A site that mixes greasy side chains with exposed backbone and acidic residues poses a chemical problem: a binder has to cover the nonpolar surface without stranding polar groups that would otherwise bond to water. The target here is a ketosteroid isomerase-like protein from Actinomycetes, and the binder is a nanobody. Every structure and binding outcome below comes from computational prediction rather than measurement.

Target sequence: MSATPATSATSFTVPFDPERPDLTADTDIQNEIFIQVFNSGDGELFNRLYLDDSISNFSGEPLTGAARLAFFKEFLASKPTLEARVTHSYVAGDVALIGVEYAIDSTGPDGEPVRLEGVCTDVLRKTEDGRWLMAIDRPVAATGLVADQ

Starting nanobody: QVQLQESGGGLVQAGGSLRLSCAASGGSLSRYAMAWFRQAPGKAREFAAGINAFGSITDYEDSVKGRFTISRDNAKNTMYLQMNSLKPEDTAVYYCAAGRLKGLGVYRSEDDYDYWGKGTQVTVSS

The predicted pose of the binder on its target:
């Protein structure tokens, strides 16, 4: 048993350079990097998975720049948990379009669990130095599939 | 569908406090972003405060920041607006609203909200 790697810090299963991350064009690797960074709760690190000019619709509005970073930091500070599965992928040159089914679990302010599910369309773009980063994300909640009744 | 009913409005002196409640029936609020809008006499209805479905993110119109606090209690199927340090310019009809999820943030546009309460009057006297 290796008790040491996971006892004191977030342990990343798929290694990557946190200063210059690369999601890659391999959908298994990119999905695992995205999930593990989301689940770390580190909004600044999560923001580095995005291009500087990227548009994130994660909030429900198209956020860029400082507003995007601020949202990621605020939202992930509550330590939500992401599960995600890639449903389809298309790569054309330096652009990738990825379909994802996701679920996000968190605890509401009253201590009760909250779970939201949906699908996301992600567009990644390969940078000039060969790294793949998120260019556009657009999650859509599947409200009809998450009925309390 | 979801039906919303506000309560807690009334007359209060400047500097005072009120707590508005928005109770839901016909469905759970747990998957909805929620907001309070207000309409002052002679003005358009405007966003006052909002809260995401998780309750982890809130947003406030600039004139109420630091004085108003939005919260939700999903177990009671209720949203609240605590209004402190009230001013005469806070006089308005306050409406609660619930919206289908576009994402995980807070929404300021009336068009993002599908269900609305009937409103409750808040009057702040000087």
């Amino acid at each position: 048993m290796s008790a040491t790697p996971a006892t004191s810090a977030t342990s990343f299963t798929v290694p990557f350079d946190p200063e210059r991350p690369d999601l890659t064009a391999d959908t298994d690797i990119q999905n695992e990097i995205f999930i593990q960074v989301f689940n770390s709760g580190d909004g600044e690190l999560f923001n580095r998975l995005y291009l500087d000019d990227s548009i994130s619709n994660f909030s429900g509005e198209p956020l860029t720049g400082a507003a995007r970073l601020a949202f990621f930091k605020e939202f992930l500070a509550s330590k939500p948990t992401l599960e995600a599965r890639v449903t389809h992928s298309y790569v054309a040159g330096d652009v990738a379009l990825i379909g994802v089914e996701y679920a996000i679990d968190s605890t509401g302010p009253d201590g009760e669990p909250v779970r939201l599910e949906g699908v996301c369309t992600d567009v990644l773009r390969k940078t000039e130095d060969g790294r793949w980063l998120m260019a556009i994300d657009r999650p859509v909640a599947a409200t009809g599939l998450v009925a309390d009744q | 569908q979801v039906q919303l009913q506000e309560s807690g409005g009334g007359l209060v002196q400047a500097g005072g406090s009120l707590r508005l409640s928005c109770a839901a029936s016909g469905g759970s609020l747990s998957r909805y972003a929620m907001a309070w809008f207000r309409q002052a006499p002679g003005k358009a209805r405007e966003f006052a405060a909002g809260i995401n479905a998780f309750g982890s993110i809130t947003d406030y119109e600039d004139s109420v920041k630091g004085r108003f606090t939005i919260s939700r209690d999903n177990a009671k199927n209720t949203m609240y607006l605590q209004m402190n340090s009230l001013k005469p310019e806070d006089t308005a009809v306050y409406y609660c609203a619930a919206g289908r999820l576009k994402g995980l943030g807070v929404y300021r546009s009336e068009d993002d909200y599908d269900y609305w309460g009937k409103g409750t009057q808040v009057t702040v006297s000087s």

Residues are numbered sequentially along each chain, not by an antibody scheme, and every swap is in the binder. At the start, the binder's CDR2 loop lays F54 against target F75, I104, S106, V114 and L116, and I57 against target helix residues F71, E74 and F75. CDR3 forms backbone hydrogen bonds with target loop residues F58 and S59, while the framework meets target P109 and D110. Each design is made from the running best and compared with it, beginning with this nanobody.

The first design, S28T/F54G, gives a large predicted loss. Binder S28 in CDR1 had touched target D148, and F54 had covered a broad, mostly nonpolar patch; the variant cannot be placed reliably on the target. Removing a whole aromatic side chain seems the likelier cause, but the swaps are not separated.

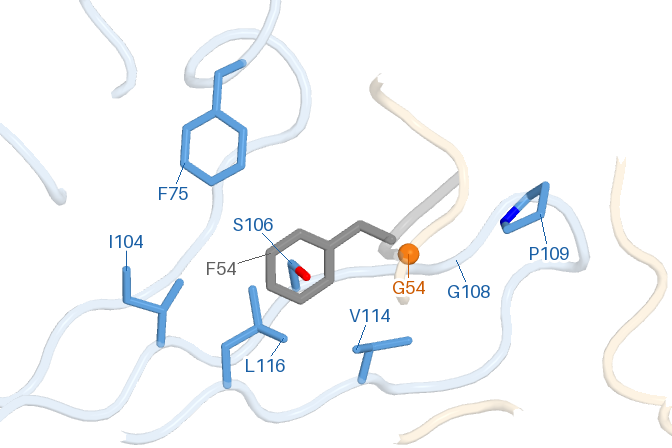
F54G beside target F75, I104, S106, V114 and L116, with the old side chain gray, the new one orange and target residues blue. Here and below, any dashes link polar atoms that lie close in one sampled model; the text counts only contacts that most of the models share.

S28T/S56A is strongly disfavored by the calculation. Binder S56 in CDR2 had only grazed target E74, F75 and S78, yet no dependable complex emerges. Threonine adds a methyl group and alanine removes a hydroxyl, and the sparse contacts do not explain so large an effect. Because S28T appears in both designs so far, it could contribute to both losses.

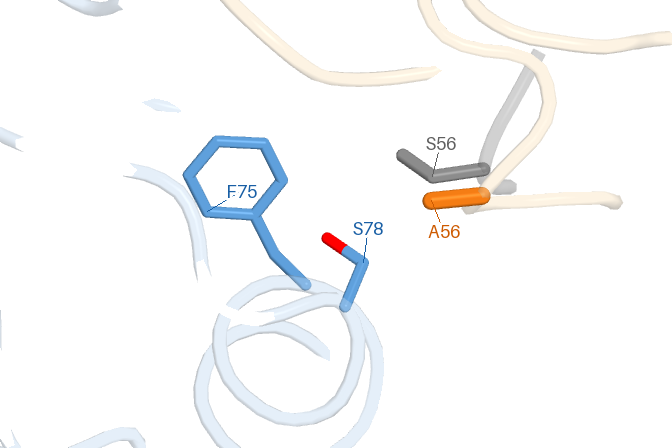
S56A near target F75 and S78.

For S56F/V106N, the predicted effect is sharply negative. Binder S56 and the CDR3 residue V106, which lay loosely beside target S59 and E61, both had marginal contacts, and the variant's binding mode is uncertain. A phenyl ring may crowd the target helix, or asparagine may unsettle CDR3.

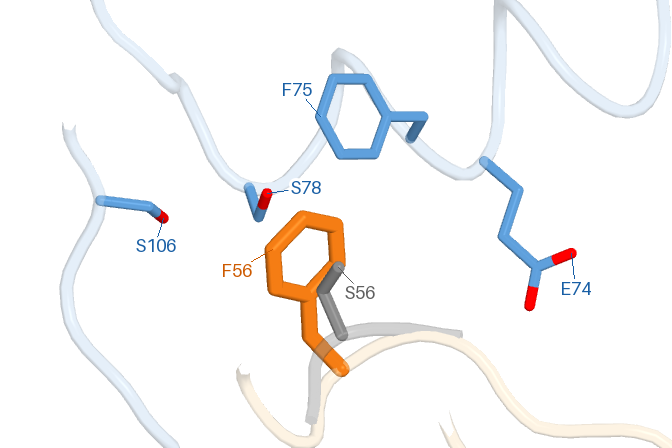
S56F laid onto the earlier design's pose, with target E74, F75, S78 and S106.

A53L is expected to enhance affinity. In CDR2, alanine hardly reached target strand residues V114 and L116, whereas leucine rests against both, and binder L104 also gains contact with target L116. The longer hydrocarbon side chain probably fills space over a nonpolar surface and shields it from water. This design becomes the running best.

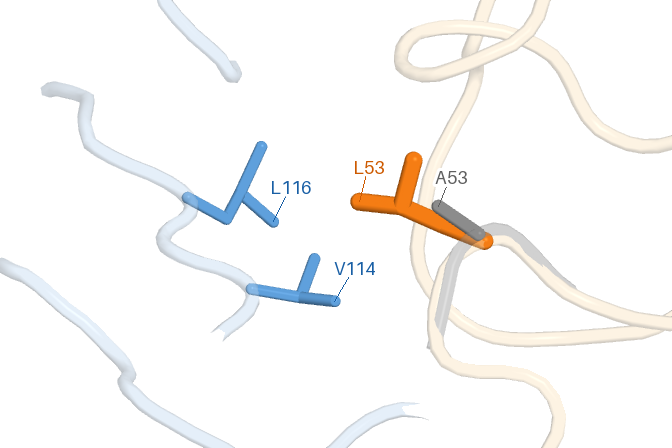
A53L beside target V114 and L116.

G103N/L104V, both in CDR3, brings a predicted gain. Glycine had only skimmed target F58, S59 and G60. Asparagine hydrogen-bonds to the backbone of target F58 and to target Y102, and lies against F58 and P139. At binder position 104, valine keeps contact with target F58 and F75 and exchanges L116 for F71; it retains the backbone bond to S59 but gives up the one to F58. Binder K102 also gains a backbone bond with target A141. The new polar links plausibly help, although this comparison cannot divide the credit. Both swaps are carried forward.

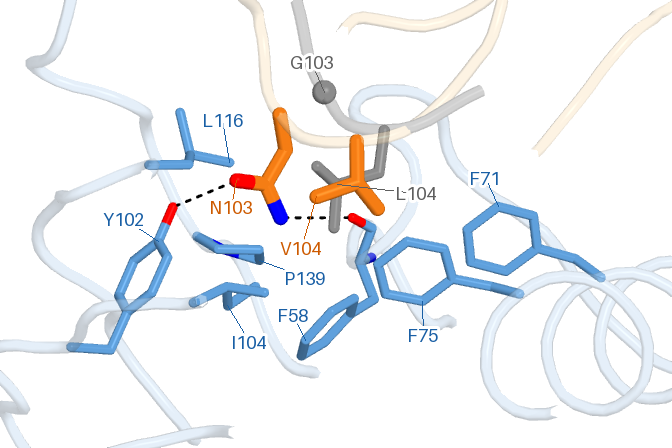
G103N/L104V among target F58, F71, F75, Y102, I104, L116 and P139.

F54M is predicted to diminish binding severely. The binder's ring had sat against target F75, I104, S106 and V114, and with methionine the complex can no longer be modelled with confidence. Since this swap stands alone, it suggests that hydrophobicity is not enough: the patch seems to need a broad, rigid face that a flexible chain cannot supply.

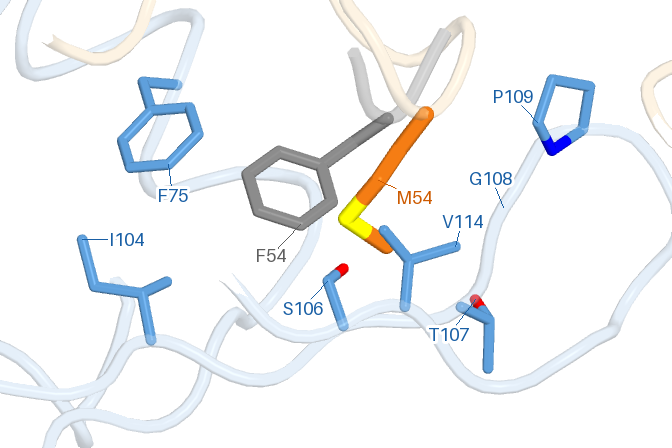
F54M laid onto the earlier design's pose, with target F75, I104, S106 and V114.

The calculation favors S56N. Where serine made only glancing contact, asparagine lies against target F75 and hydrogen-bonds both to its backbone and to target S78. The longer amide apparently reaches polar partners around the end of the helix that the short hydroxyl could not hold. N56 joins the running best.

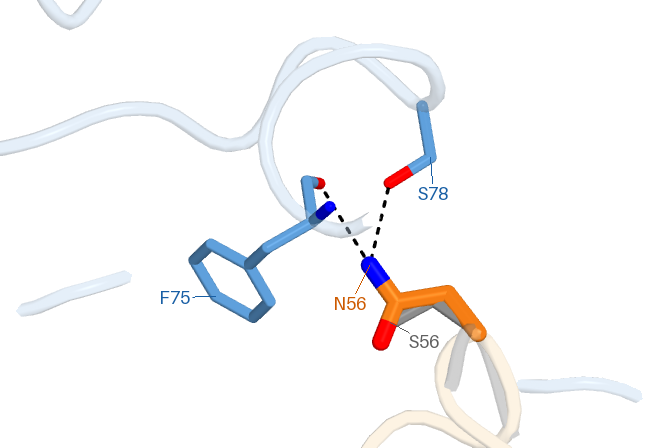
S56N beside target F75 and S78.

With N56A/N103G comes a steep predicted loss. Binder A56 forfeits both hydrogen bonds and merely brushes target S78, while G103 gives up the bonds to target F58 and Y102 and the contact with P139. Binder K102 loses its backbone bond with target A141. A regained backbone bond from binder V104 to target F58, and a contact from binder R100 to target D148, do not compensate. The result fits a role for the two amides without showing how much each provides.

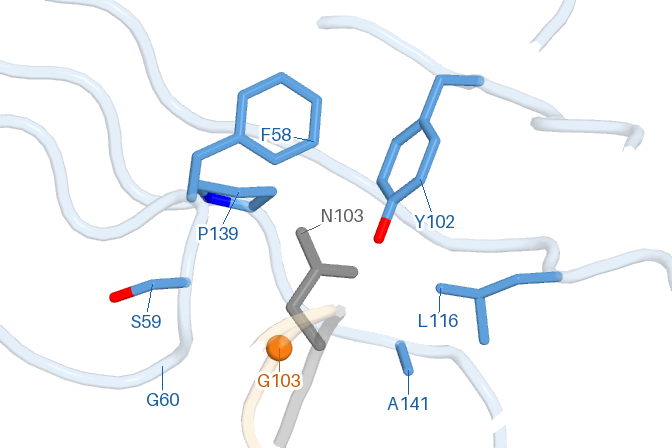
N103G with target F58, S59, G60, Y102, P139 and A141.

The predicted effect of I57V/L101P is positive. In CDR2, valine keeps isoleucine's contacts with target F71, E74 and F75, and neighboring binder T58 gains a backbone hydrogen bond to target E74. In CDR3, proline remains only loosely near target L116 and A141, much as leucine was. The smaller valine may let CDR2 settle closer, or proline may stiffen CDR3 in a useful shape. Neither is tested alone here, and both enter the running best.

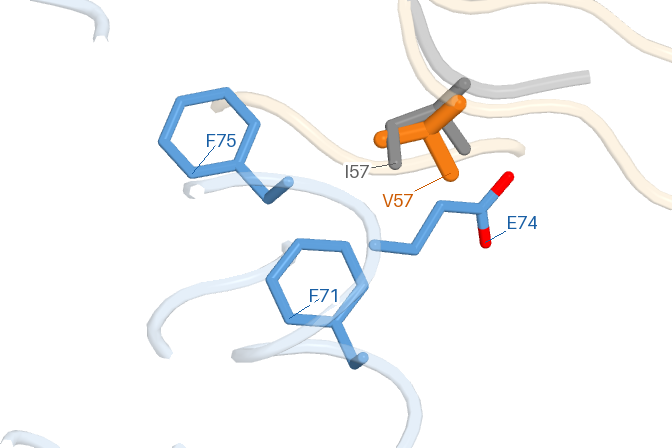
I57V against target F71, E74 and F75.

P101V is expected to reduce affinity. Valine makes firmer contact with target L116 than proline did, and binder framework residue A75 picks up target E112, so the contacts do not account for the decline. One possibility is that proline's restraint on the backbone is worth more here than extra nonpolar contact. P101 stays.

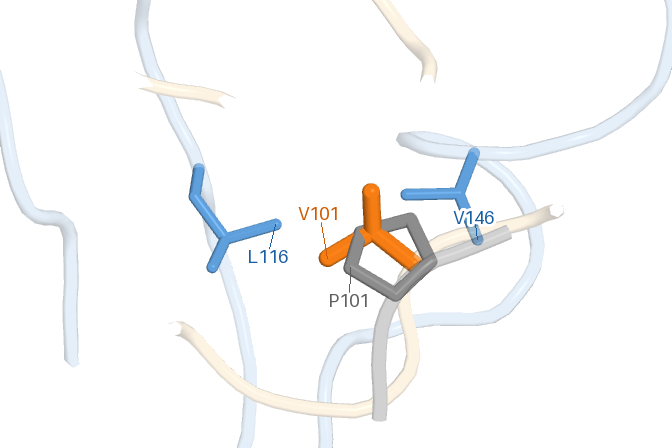
P101V near target L116 and V146.

N103H produces a large predicted loss. Asparagine had linked the backbone of target F58 with target Y102 while touching P139; histidine instead bonds to the backbone of S59 and lies along S59 and G60. Binder K102 loses its contact with target G60 and its salt bridge to E61, and binder V104 loses its backbone bond with S59. The ring can hydrogen-bond, but its size and geometry seem wrong for asparagine's niche, and the neighboring links suffer too.

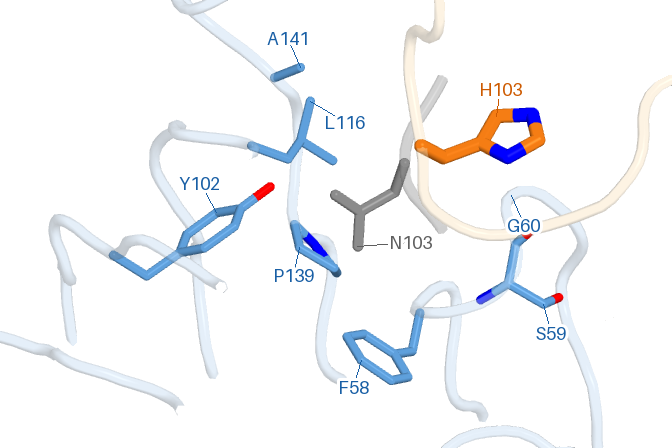
N103H with target F58, S59, G60, Y102 and P139.

The calculation weighs heavily against L53M/N103D. Binder M53 still covers target V114 and L116, but D103 lies along target S59 and G60 with neither of asparagine's hydrogen bonds. The same K102 and V104 links disappear as with histidine, despite a new salt bridge from binder R100 to target D148. Aspartate has nearly asparagine's shape but is charged and cannot donate a side-chain hydrogen bond. That makes it the likelier culprit, though methionine is not cleared.

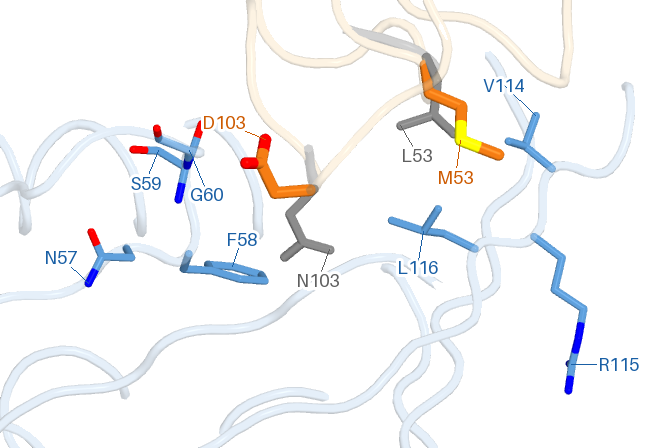
L53M/N103D with target F58, S59, G60, V114 and L116.

N103K/Y107L is predicted to weaken binding greatly. It replaces both the amide at 103 and a CDR3 tyrosine that had hydrogen-bonded to the backbone of target S59 while lying against G60 and E61. No trustworthy arrangement is found. Lysine is long and charged, and leucine lacks tyrosine's ring and hydroxyl, so either could disturb the hold on this target loop.

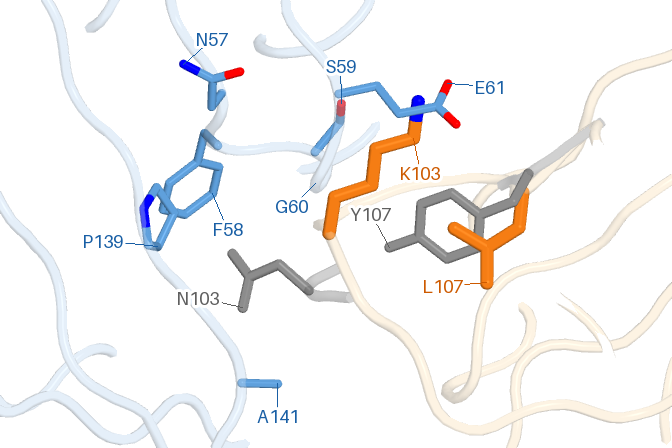
N103K/Y107L laid onto the earlier design's pose, with target F58, S59, G60, E61 and P139.

G26L/N103T also has a strongly negative predicted effect. Binder position 26 in CDR1 has no steady target contact before or after, though losing glycine could alter its loop. Binder T103 bonds to the backbone of target F58, S59 and G60 and still touches P139, but it lacks the bond to target Y102. Again binder K102 loses target G60 and E61, and binder V104 loses its bond with S59. The recurring pattern suggests that which partners position 103 engages matters more than how many.

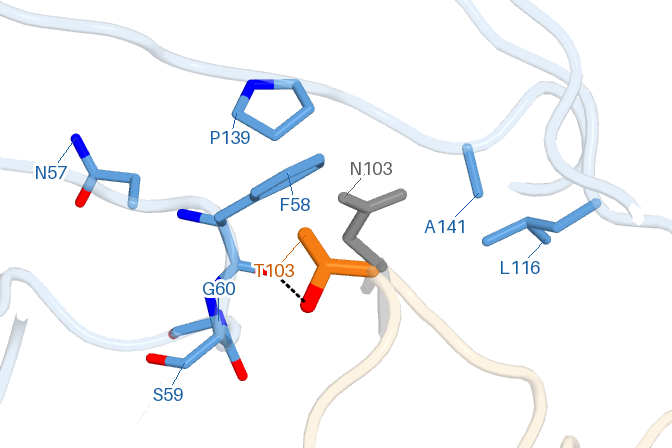
N103T with target F58, S59, G60 and P139.

V57N is expected to reduce affinity substantially. Valine had rested on target F71, E74 and F75; asparagine keeps F71 and hydrogen-bonds to E74 but leaves F75. Next door, binder N56 loses its bond to the backbone of target F75. An exposed hydrogen bond, which competes with water, is probably poor payment for the nonpolar cover that both isoleucine and valine give these rings.

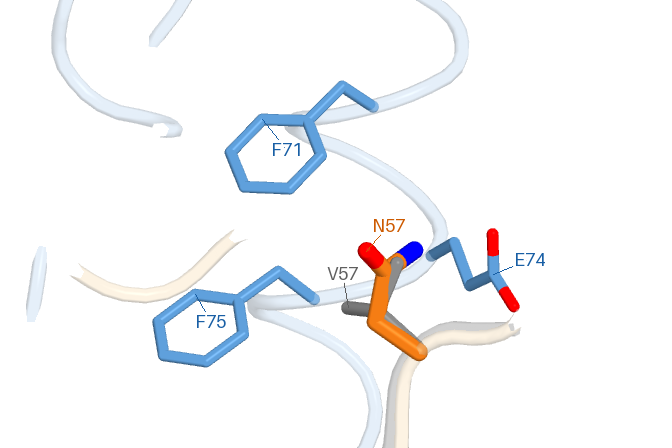
V57N beside target F71, E74 and F75.

S30N/Y107F leads to a major predicted loss. Binder S30 in CDR1 had only slight contact with target V114, while Y107 had bonded to the backbone of target S59; the variant has no convincingly defined position on the target. Phenylalanine keeps the ring but drops the hydroxyl, which suggests that this bond matters. The accompanying S30N leaves that unproven.

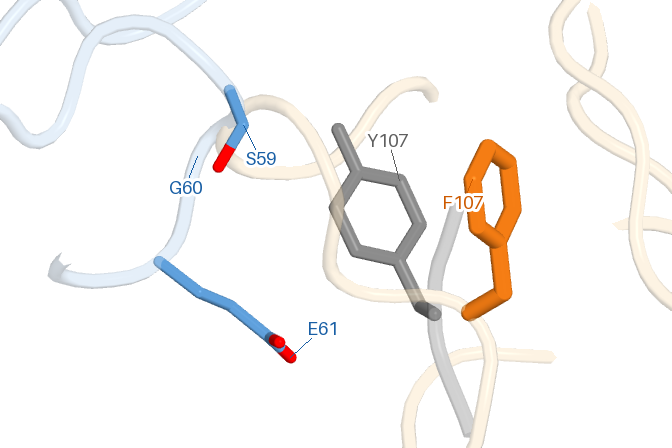
Y107F laid onto the earlier design's pose, with target S59, G60 and E61.

F54A/V104F is heavily disfavored by the calculation. It strips the binder's ring from the patch around target F75 and I104, and adds one where valine had fitted against target F58, F71 and F75. The modelled complex is unreliable. A gap at one position and crowding at the other are both plausible, and the earlier F54M result suggests that losing F54 could suffice.

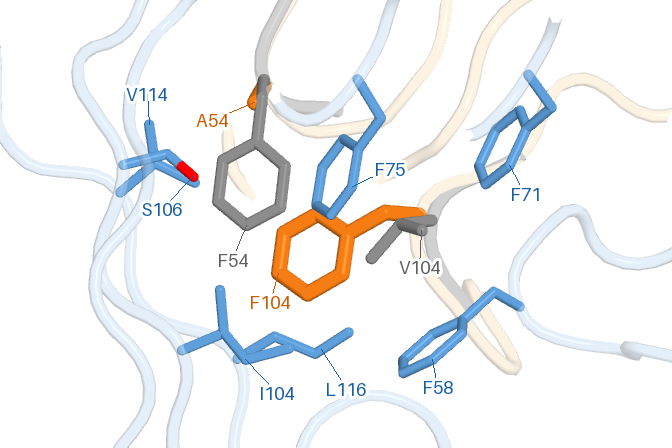
F54A/V104F among target F58, F71, F75, I104, S106, V114 and L116.

K102G is predicted to diminish binding sharply. Lysine had lain against target G60, formed a salt bridge with E61 and made a backbone bond with A141; glycine only skims target L116 and A141. The binder shifts, its N103 losing the bonds to target F58 and Y102 and its L53 leaving target V114. New contacts, including one from binder N74 to target E112, do not make up for this. Lost charge pairing and added backbone freedom may both contribute.

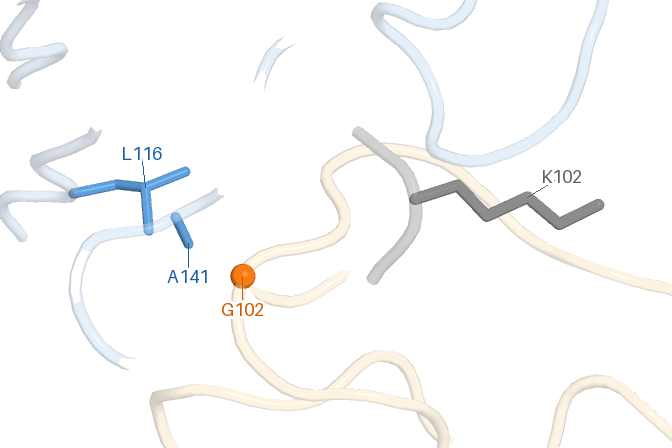
K102G with target L116 and A141, showing the old binder laid onto the new pose.

The best design overall is the one reached with I57V/L101P. It carries A53L/S56N/I57V/L101P/G103N/L104V, has a confidently modelled interface and shows a large predicted gain over the start.

Final nanobody: QVQLQESGGGLVQAGGSLRLSCAASGGSLSRYAMAWFRQAPGKAREFAAGINLFGNVTDYEDSVKGRFTISRDNAKNTMYLQMNSLKPEDTAVYYCAAGRPKNVGVYRSEDDYDYWGKGTQVTVSS

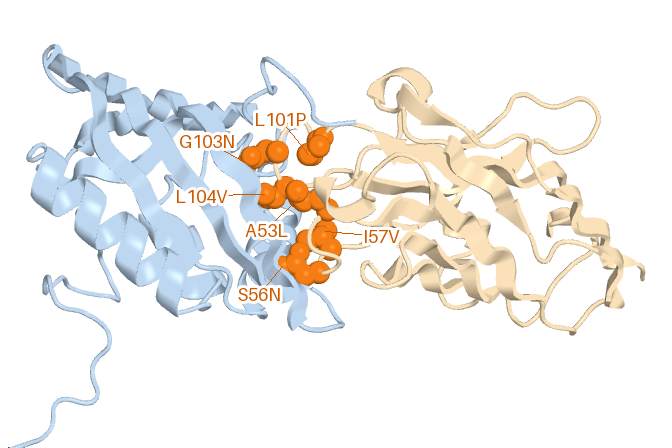
The whole final complex, with the target pale blue, the binder pale orange and the side chains that differ from the start as orange spheres.

For this target, the predictions favor closely fitted nonpolar side chains flanked by precisely placed hydrogen bonds. In CDR2, they favor leucine at 53 over target V114 and L116, phenylalanine at 54 against F75 and I104, asparagine at 56 for the F75 backbone and S78, and a compact hydrophobic residue at 57 on the helix.

In CDR3, they favor proline over valine at 101, lysine at 102 facing target E61, and asparagine at 103 linking target F58 and Y102. Valine at 104, among the target's phenylalanines, and tyrosine at 107, beside its S59, are worth keeping, though the evidence for both comes from paired swaps. The backbone bonds from binder V104 and G105 to target S59 belong to the same network. Binder D73 and D112 remain near the like charges of target D110 and E61, respectively, and are untested.

The predictions argue against removing the ring at 54, putting an amide at 57, reducing 102 to glycine or replacing N103, even with a close chemical relative. They also caution against valuing a new contact for its own sake, especially when it displaces the links that its neighbors already make.